The site considered here posed a problem of mixed chemistry. On the target, a transglycosylase SLT domain-containing protein or one domain of it, a group of aromatic rings lay beside an arginine, with amides, a leucine and an acid farther along. A binder had to cover the greasy surfaces without stranding the polar groups among them.

Target sequence: MTTHATRKKRVAHGDTSERDPSVVPESSKSALREAMRLEKIPTTQFQDLLWIMAQESSGKVDARNSYSTARGLFQLLRNNYELNPNGADSFGNDVEECQGGIRYIRQRYHSAAKARKFWQRHHWYY

Starting design, a 94-residue minibinder: NKLYEKLKKMEDKLFDEMTEFFSYMRKKYANANEKKKDKAPYIKAELLDGFAKIQMKVLRGENASESKLKKIEKDIKELKKKLKSKWEDVKKEN

Predicted complex (target, then binder):
Amino acid sequence: MTTHATRKKRVAHGDTSERDPSVVPESSKSALREAMRLEKIPTTQFQDLLWIMAQESSGKVDARNSYSTARGLFQLLRNNYELNPNGADSFGNDVEECQGGIRYIRQRYHSAAKARKFWQRHHWYY
Amino acid sequence: NKLYEKLKKMEDKLFDEMTEFFSYMRKKYANANEKKKDKAPYIKAELLDGFAKIQMKVLRGENASESKLKKIEKDIKELKKKLKSKWEDVKKEN
């Protein structure tokens, strides 16, 4: 997962520059809720997943990274695209992009809370 | 399968080692000029691409043959060597 290697919005030493989840469009929030239902993720993880989505893409389905193959709402790397329901073809489909992100977070971090904590500690996640 | 469980542990350790290196680069380049800062994202992207391949091979390898699991083990060791090499290169920069 390419994270925020290109983020330039750090504002203070010792602080993480964080986007407010309110920047995420309602359509992407709705897609996240549906993906959580499909992936059987407890609703208690919604806020942490939304927070991560805000950091990775600002909730933009077409987000791209200039330094890597990271793509979509959760910025999956090309070698992880197969985690999406339809692989690379899932990009452009907001629900499927969320499913891929959920699967990656579960595989690497086990929960959204742990992924968020890692991000806040290390100023990105991957 | 014992080899498979070993691979999962090796993957986790590799993740931790990459995390240490990325933290090292962030600290080293905190006051560097823009040209030096520009190199770190490319190094990170290269290592993360290799790690993502390993993640998927390990995920797919739960029921794989011993021969395939040993190939995955070799791939992990190769990425660890690349990580160490990149780390030494960064240490040598002024």

All structures and binding changes described here were computed, not measured in the lab.

The binder met the site with two helices. On helix 1, Glu11 and Asp12 paired with the target's Arg108, while Phe15, Thr19 and Phe22 lay against its aromatic group. Helix 2 ran from the target's Tyr67 loop past Asn79 to Glu82. In each round, a script made substitutions in the best design so far, the parent, and the variant was compared with it.

In round 1, the T19V/L59Y form was predicted to grip the target far less tightly. On helix 1, the binder's Thr19 had touched the target's Phe118 and His122 and hydrogen-bonded to Tyr126, while Leu59 on helix 2 had only grazed the target. Valine removed a hydroxyl and tyrosine added bulk, but the variant had no reliable placement, so neither could be singled out.

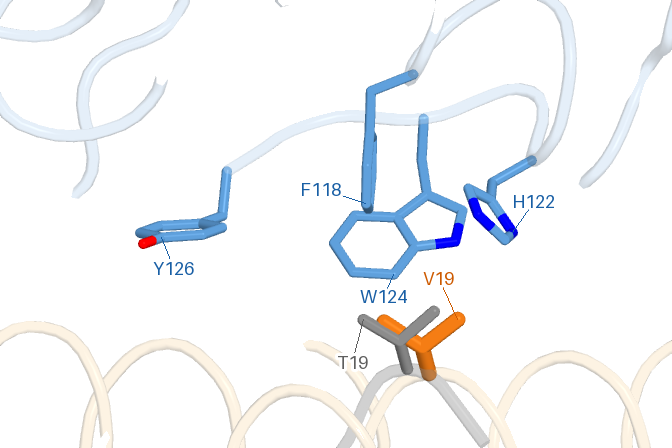
T19V beside target Phe118, His122, Trp124 and Tyr126, with the old side chain gray, the new one orange and the target's residues blue. Dashes in these pictures mark polar contacts in a single prediction; the discussion ignores those that don't recur across predictions.

Round 2 tried R26W/D49N, which likely ranked level with the parent. The binder's Trp26, on helix 1, left the target's His123 for Ala12 and His13. On helix 2, Asn49 kept the aspartate's hydrogen bonds to target Asn79, suggesting that these needed no charge. The parent stayed.

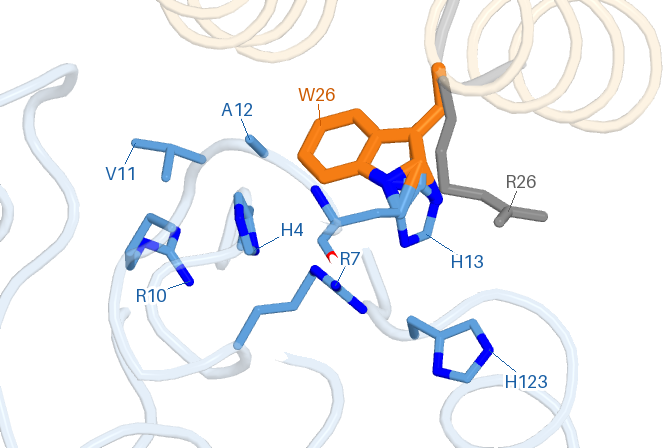
R26W with target His123 and residues near the chain's start, including Ala12 and His13.

With T19A in round 3, predicted binding held. The binder's Ala19 gave up the hydrogen bonds to target Tyr126 but still touched Phe118 and His122, and added Trp124. The hydroxyl thus seemed dispensable, and its loss alone was an unlikely explanation for round 1. A tie was not carried forward.

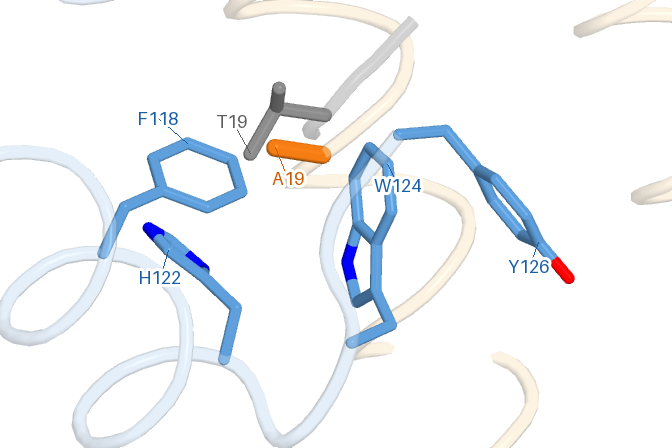
T19A among target Phe118, His122, Trp124 and Tyr126.

In round 4, the F15Y form was expected to grip less tightly. The binder's ring still lay against the target's Arg108, Tyr109, Phe118 and Tyr126, and its new hydroxyl bonded to Tyr109. Elsewhere, binder Thr19 and Asp49 each lost a hydrogen bond and Lys44 left target Trp124. Accommodating the hydroxyl may have shifted the helices, though the contacts did not settle the cause.

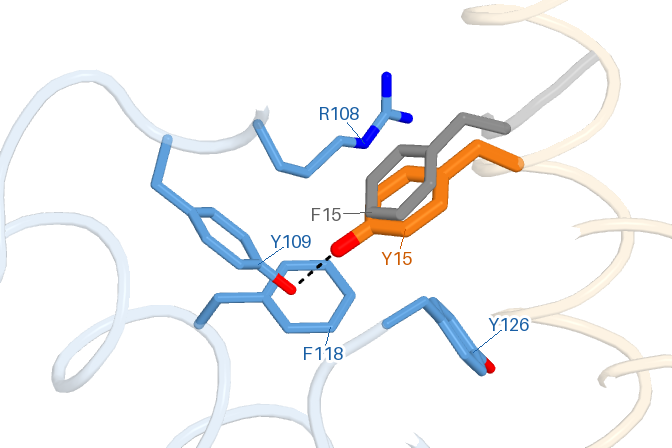
F15Y with target Arg108, Tyr109, Phe118 and Tyr126.

Round 5 brought A52S, which likely ranked far above the parent. In the middle of helix 2, Ala52 had rested on the target's Leu77. Serine instead hydrogen-bonded to target Asn79, and the binder's Asp49 gained a salt bridge to Arg78. A small hydroxyl plausibly suited this spot because it could satisfy an amide without demanding much room. This variant became the parent.

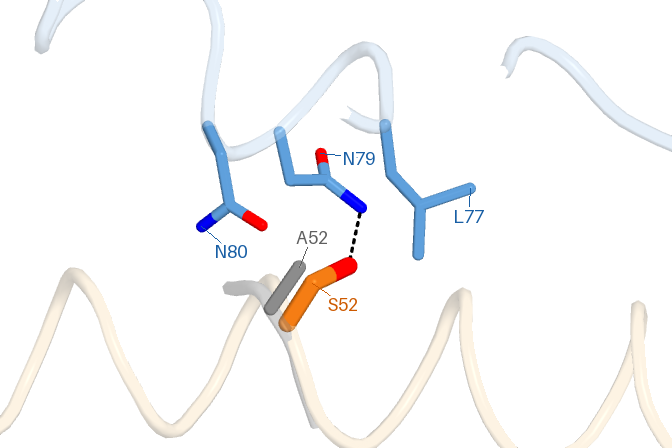
A52S near target Leu77, Asn79 and Asn80.

With P41N/Q55E in round 6, predicted binding worsened sharply. Both positions lay on helix 2, where Pro41 had touched the target's Tyr67 and Gln55 had hydrogen-bonded to its Asn80 and Tyr104. No dependable arrangement of the complex emerged, so the contacts offered no explanation.

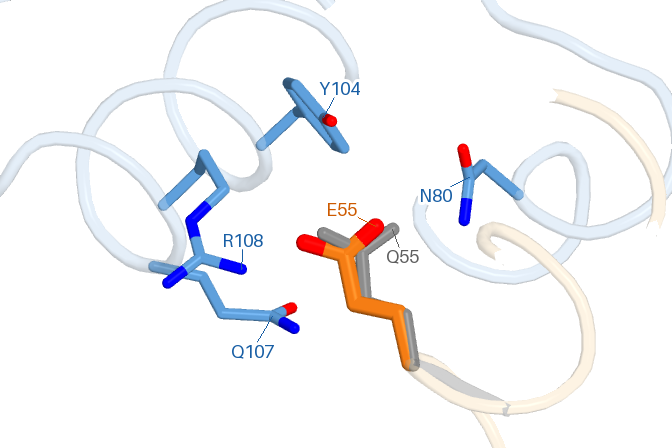
Q55E, laid onto the earlier design's pose, with target Asn80, Tyr104, Gln107 and Arg108.

In round 7, the F15Q form was modelled as gripping about as tightly as the parent, which was kept. The binder's Gln15 still lay against the target's Arg108, Phe118 and Tyr126, and its amide hydrogen-bonded to Arg108, Tyr109 and the Tyr126 backbone. Polar bonds apparently made up for the missing ring.

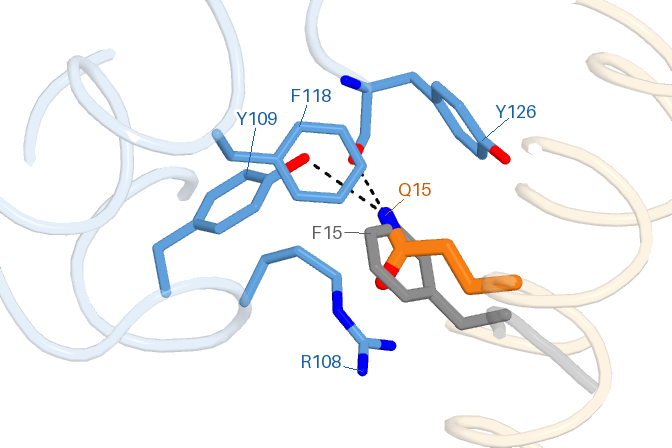
F15Q with target Arg108, Tyr109, Phe118 and Tyr126.

Round 8 tested F15L/K53H, which likely ranked below the parent. Of the phenylalanine's target partners, Leu15 retained only Arg108, and on helix 2 His53 scarcely reached the Asn79 that lysine had touched. Binder Glu11 also lost its salt bridge, and Thr19 its hydrogen bonds. Leucine perhaps lacked both the ring's reach and the amide's bonding, although His53 could have contributed.

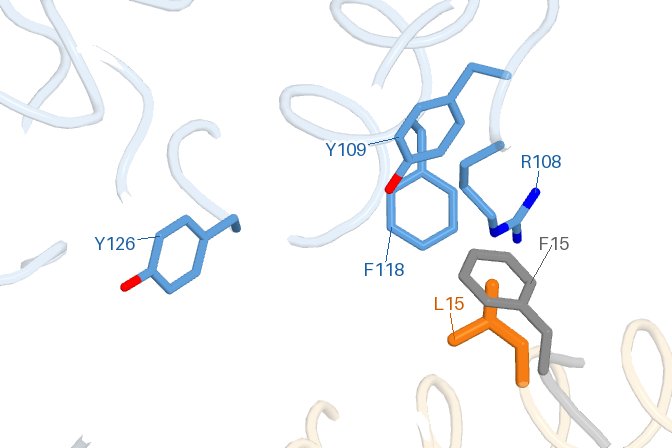
F15L with target Arg108, Tyr109, Phe118 and Tyr126.

With M18K/A45G in round 9, expected binding fell steeply. The binder's Met18 had only brushed the target's Tyr126, and Ala45 its Tyr67 and Ser68. The variant could not be placed with confidence. Lysine may have disturbed the binder's own packing, or glycine may have loosened helix 2, but both were conjectures.

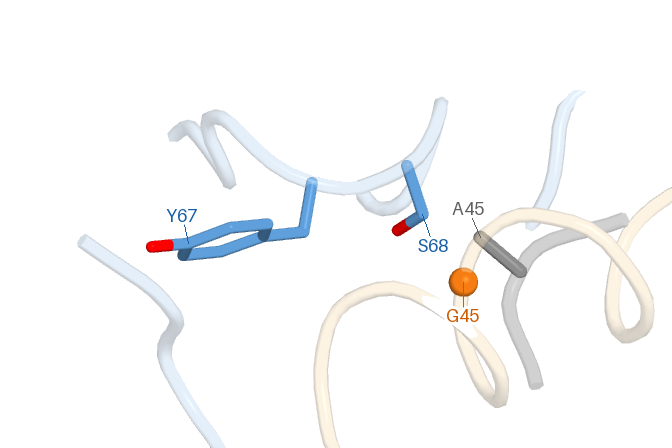
A45G beside target Tyr67 and Ser68.

In round 10, the R26K/Q55R form was predicted to grip much less tightly. The binder's Lys26 lost the arginine's hydrogen bond to the backbone of target His122 and hardly met His123. Arg55 abandoned the bonds to target Asn80 and Tyr104 and put positive charge next to Arg108, which lost its salt bridge with binder Glu11. Repulsion was a reasonable suspect, though it was not tested alone.

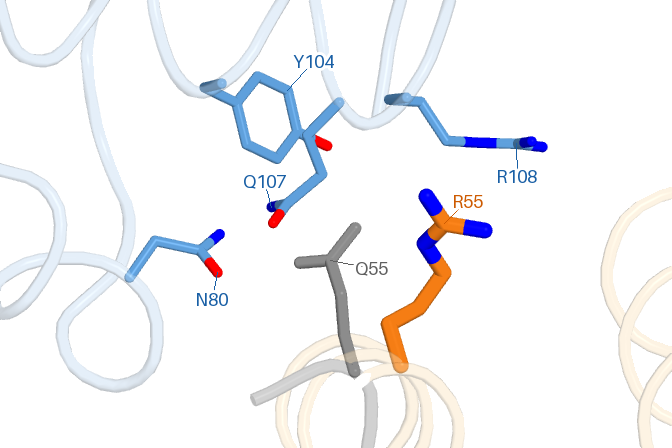
Q55R with target Asn80, Tyr104, Gln107 and Arg108.

Round 11 introduced D49I/R60H, which likely ranked lower than the parent. The binder's Ile49 touched the target's Leu77 and kept the backbone bond to Asn79, but lost the side-chain bonds to Arg78 and Asn79. Farther along helix 2, His60 reduced the salt bridge with target Glu82 to a hydrogen bond. Either loss of polar pairing could have mattered.

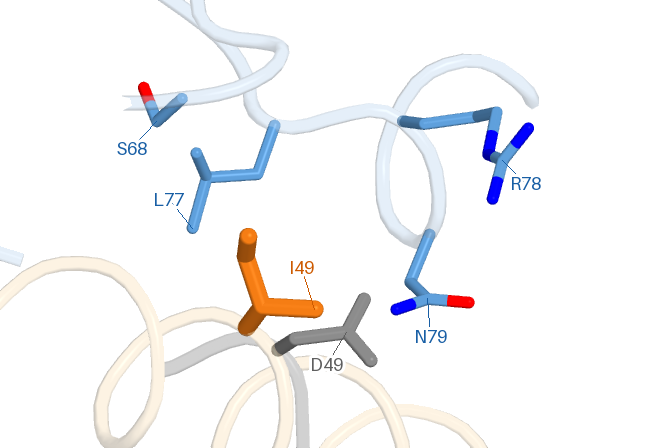
D49I with target Ser68, Leu77, Arg78 and Asn79.

With S23D/D49E in round 12, predicted binding improved. On helix 1, Ser23 had barely reached the target's His122, whereas aspartate lay against it and formed a hydrogen bond. The longer binder Glu49 traded side-chain bonds with target Arg78 and Asn79 for bonds to the side chain and backbone of Thr69, keeping its backbone link to Asn79. Each carboxylate seemed to have found a donor, and the pair entered the parent together.

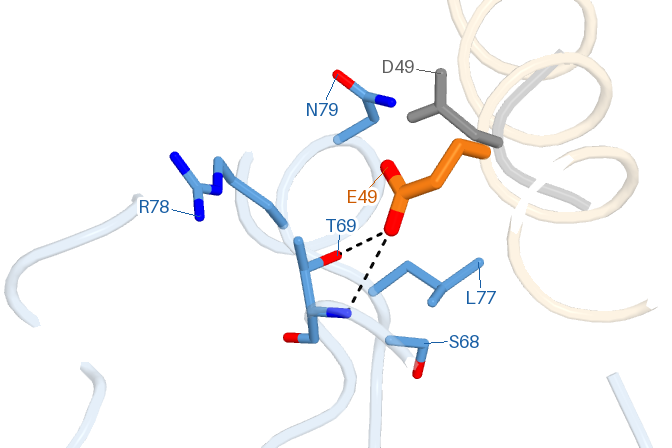
D49E with target Ser68, Thr69, Leu77, Arg78 and Asn79.

In round 13, the D23E/M56S form was expected to grip far less tightly. The binder's Glu23 lost the bond to target His122, perhaps by being too long. On helix 2, Met56 had covered the target's Glu82 and Leu83, while the short serine made only glancing contacts. A polar anchor and a nonpolar patch had gone at once.

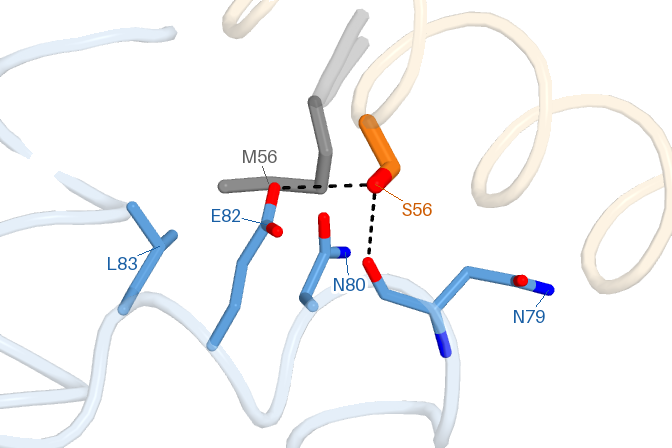
M56S with target Asn79, Asn80, Glu82 and Leu83.

Round 14 combined D23E/E49P, which likely ranked far below the parent. No credible pose was found. Proline could not reproduce the binder glutamate's bonds to target Thr69 and, lacking a backbone NH, might have kinked helix 2. Yet D23E was shared with the previous round and remained a suspect too.

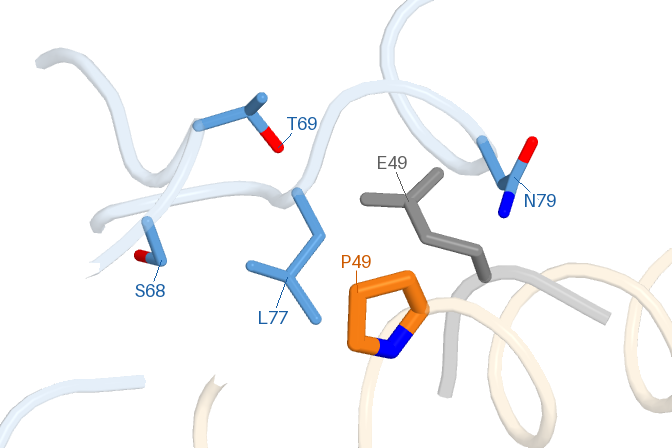
E49P with target Ser68, Thr69, Leu77 and Asn79.

With P41N/Q55E in round 15, now on the parent carrying Asp23 and Glu49, computed binding improved. The binder's Asn41 kept the contact with target Tyr67, which binder Asp38 now also engaged. Glu55 retained glutamine's bonds to target Asn80 and Tyr104 and added a salt bridge to Arg108, a plausible source of the gain. The pair was carried forward. Since it had fared so poorly in round 6, its effect apparently depended on the rest of the binder, or the prediction was unsteady.

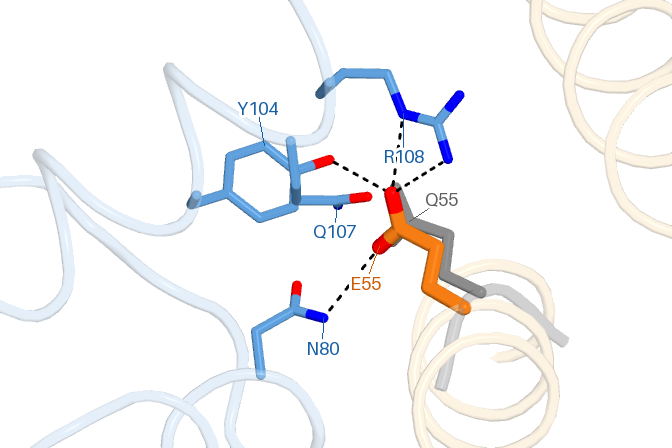
Q55E with target Asn80, Tyr104, Gln107 and Arg108.

In round 16, the E55A form was predicted to grip less tightly. The binder's Ala55 touched the target's Tyr126 but lost the bonds to Asn80, Tyr104 and Arg108, and binder Asp12 lost its own bridge to Arg108. This single substitution supported the inference that the glutamate's polar network mattered.

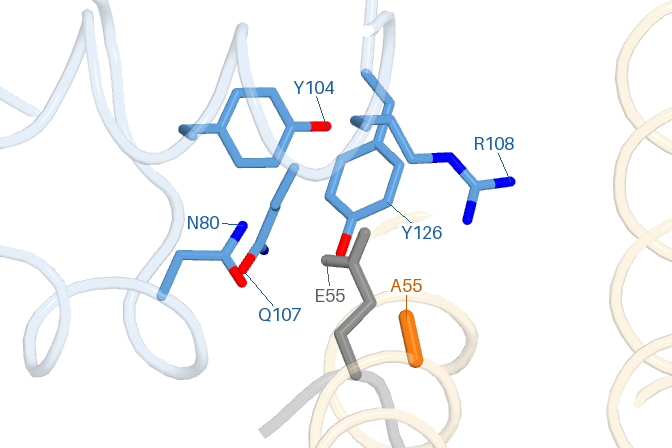
E55A with target Asn80, Tyr104, Gln107, Arg108 and Tyr126.

Round 17 tried F51Y, which likely ranked worse than the parent. On helix 2, Phe51 had lain against the target's Arg108. Tyrosine hydrogen-bonded to that arginine, while binder Glu55 lost its bridge to it and bonded to target Gln107. The hydroxyl may have displaced a more valuable charged partner.

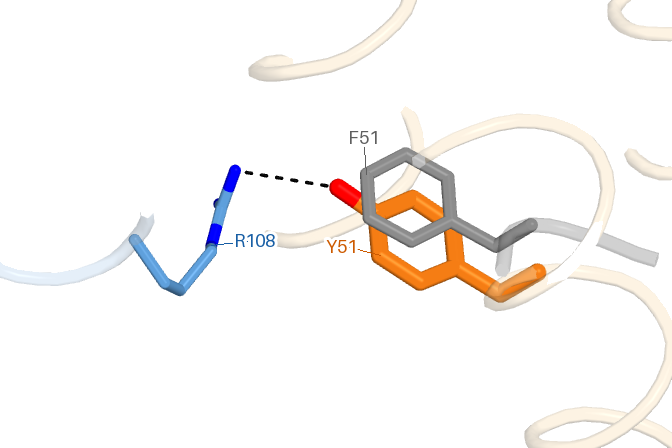
F51Y beside target Arg108.

The best design overall was therefore the parent from round 15, carrying S23D/P41N/D49E/A52S/Q55E. Its interface was modelled with confidence, and it was predicted to bind far better than the start.

Final design: NKLYEKLKKMEDKLFDEMTEFFDYMRKKYANANEKKKDKANYIKAELLEGFSKIEMKVLRGENASESKLKKIEKDIKELKKKLKSKWEDVKKEN

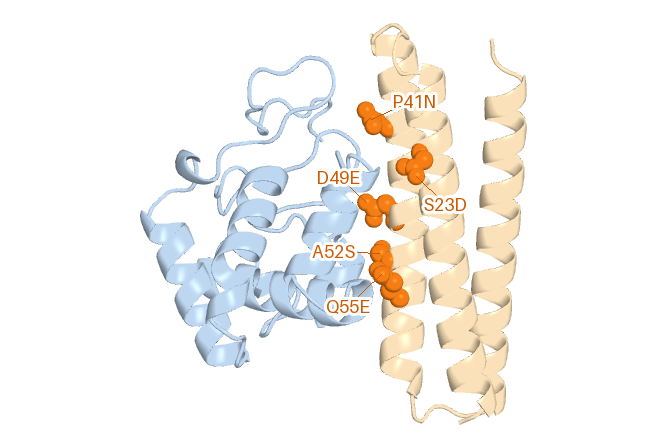
The whole final complex, with the target pale blue, the binder pale orange and side chains that differ from the start as orange spheres.

Taken together, the predictions favored surrounding the target's Arg108 with acids at binder positions 11, 12 and, in the right background, 55, with phenylalanine at 51 alongside. Against the target's aromatic group, binder position 15 accepted phenylalanine or glutamine, and 19 threonine or alanine. The clearest single gain came from serine at 52, bonding to target Asn79. With credit shared between them, aspartate at 23 suited target His122 and glutamate at 49 suited Thr69. The best design also kept Met56 over target Leu83, Arg60 paired with Glu82, and the start of helix 2 against Tyr67.

The predictions disfavored tyrosine at binder positions 15 and 51, despite its extra hydrogen bond, and alanine at 55. On the weaker evidence of paired substitutions, they also argued against positive charge near the target's Arg108, glycine at binder position 45, proline or isoleucine at 49, leucine at 15, a longer acid at 23 and a short side chain at 56.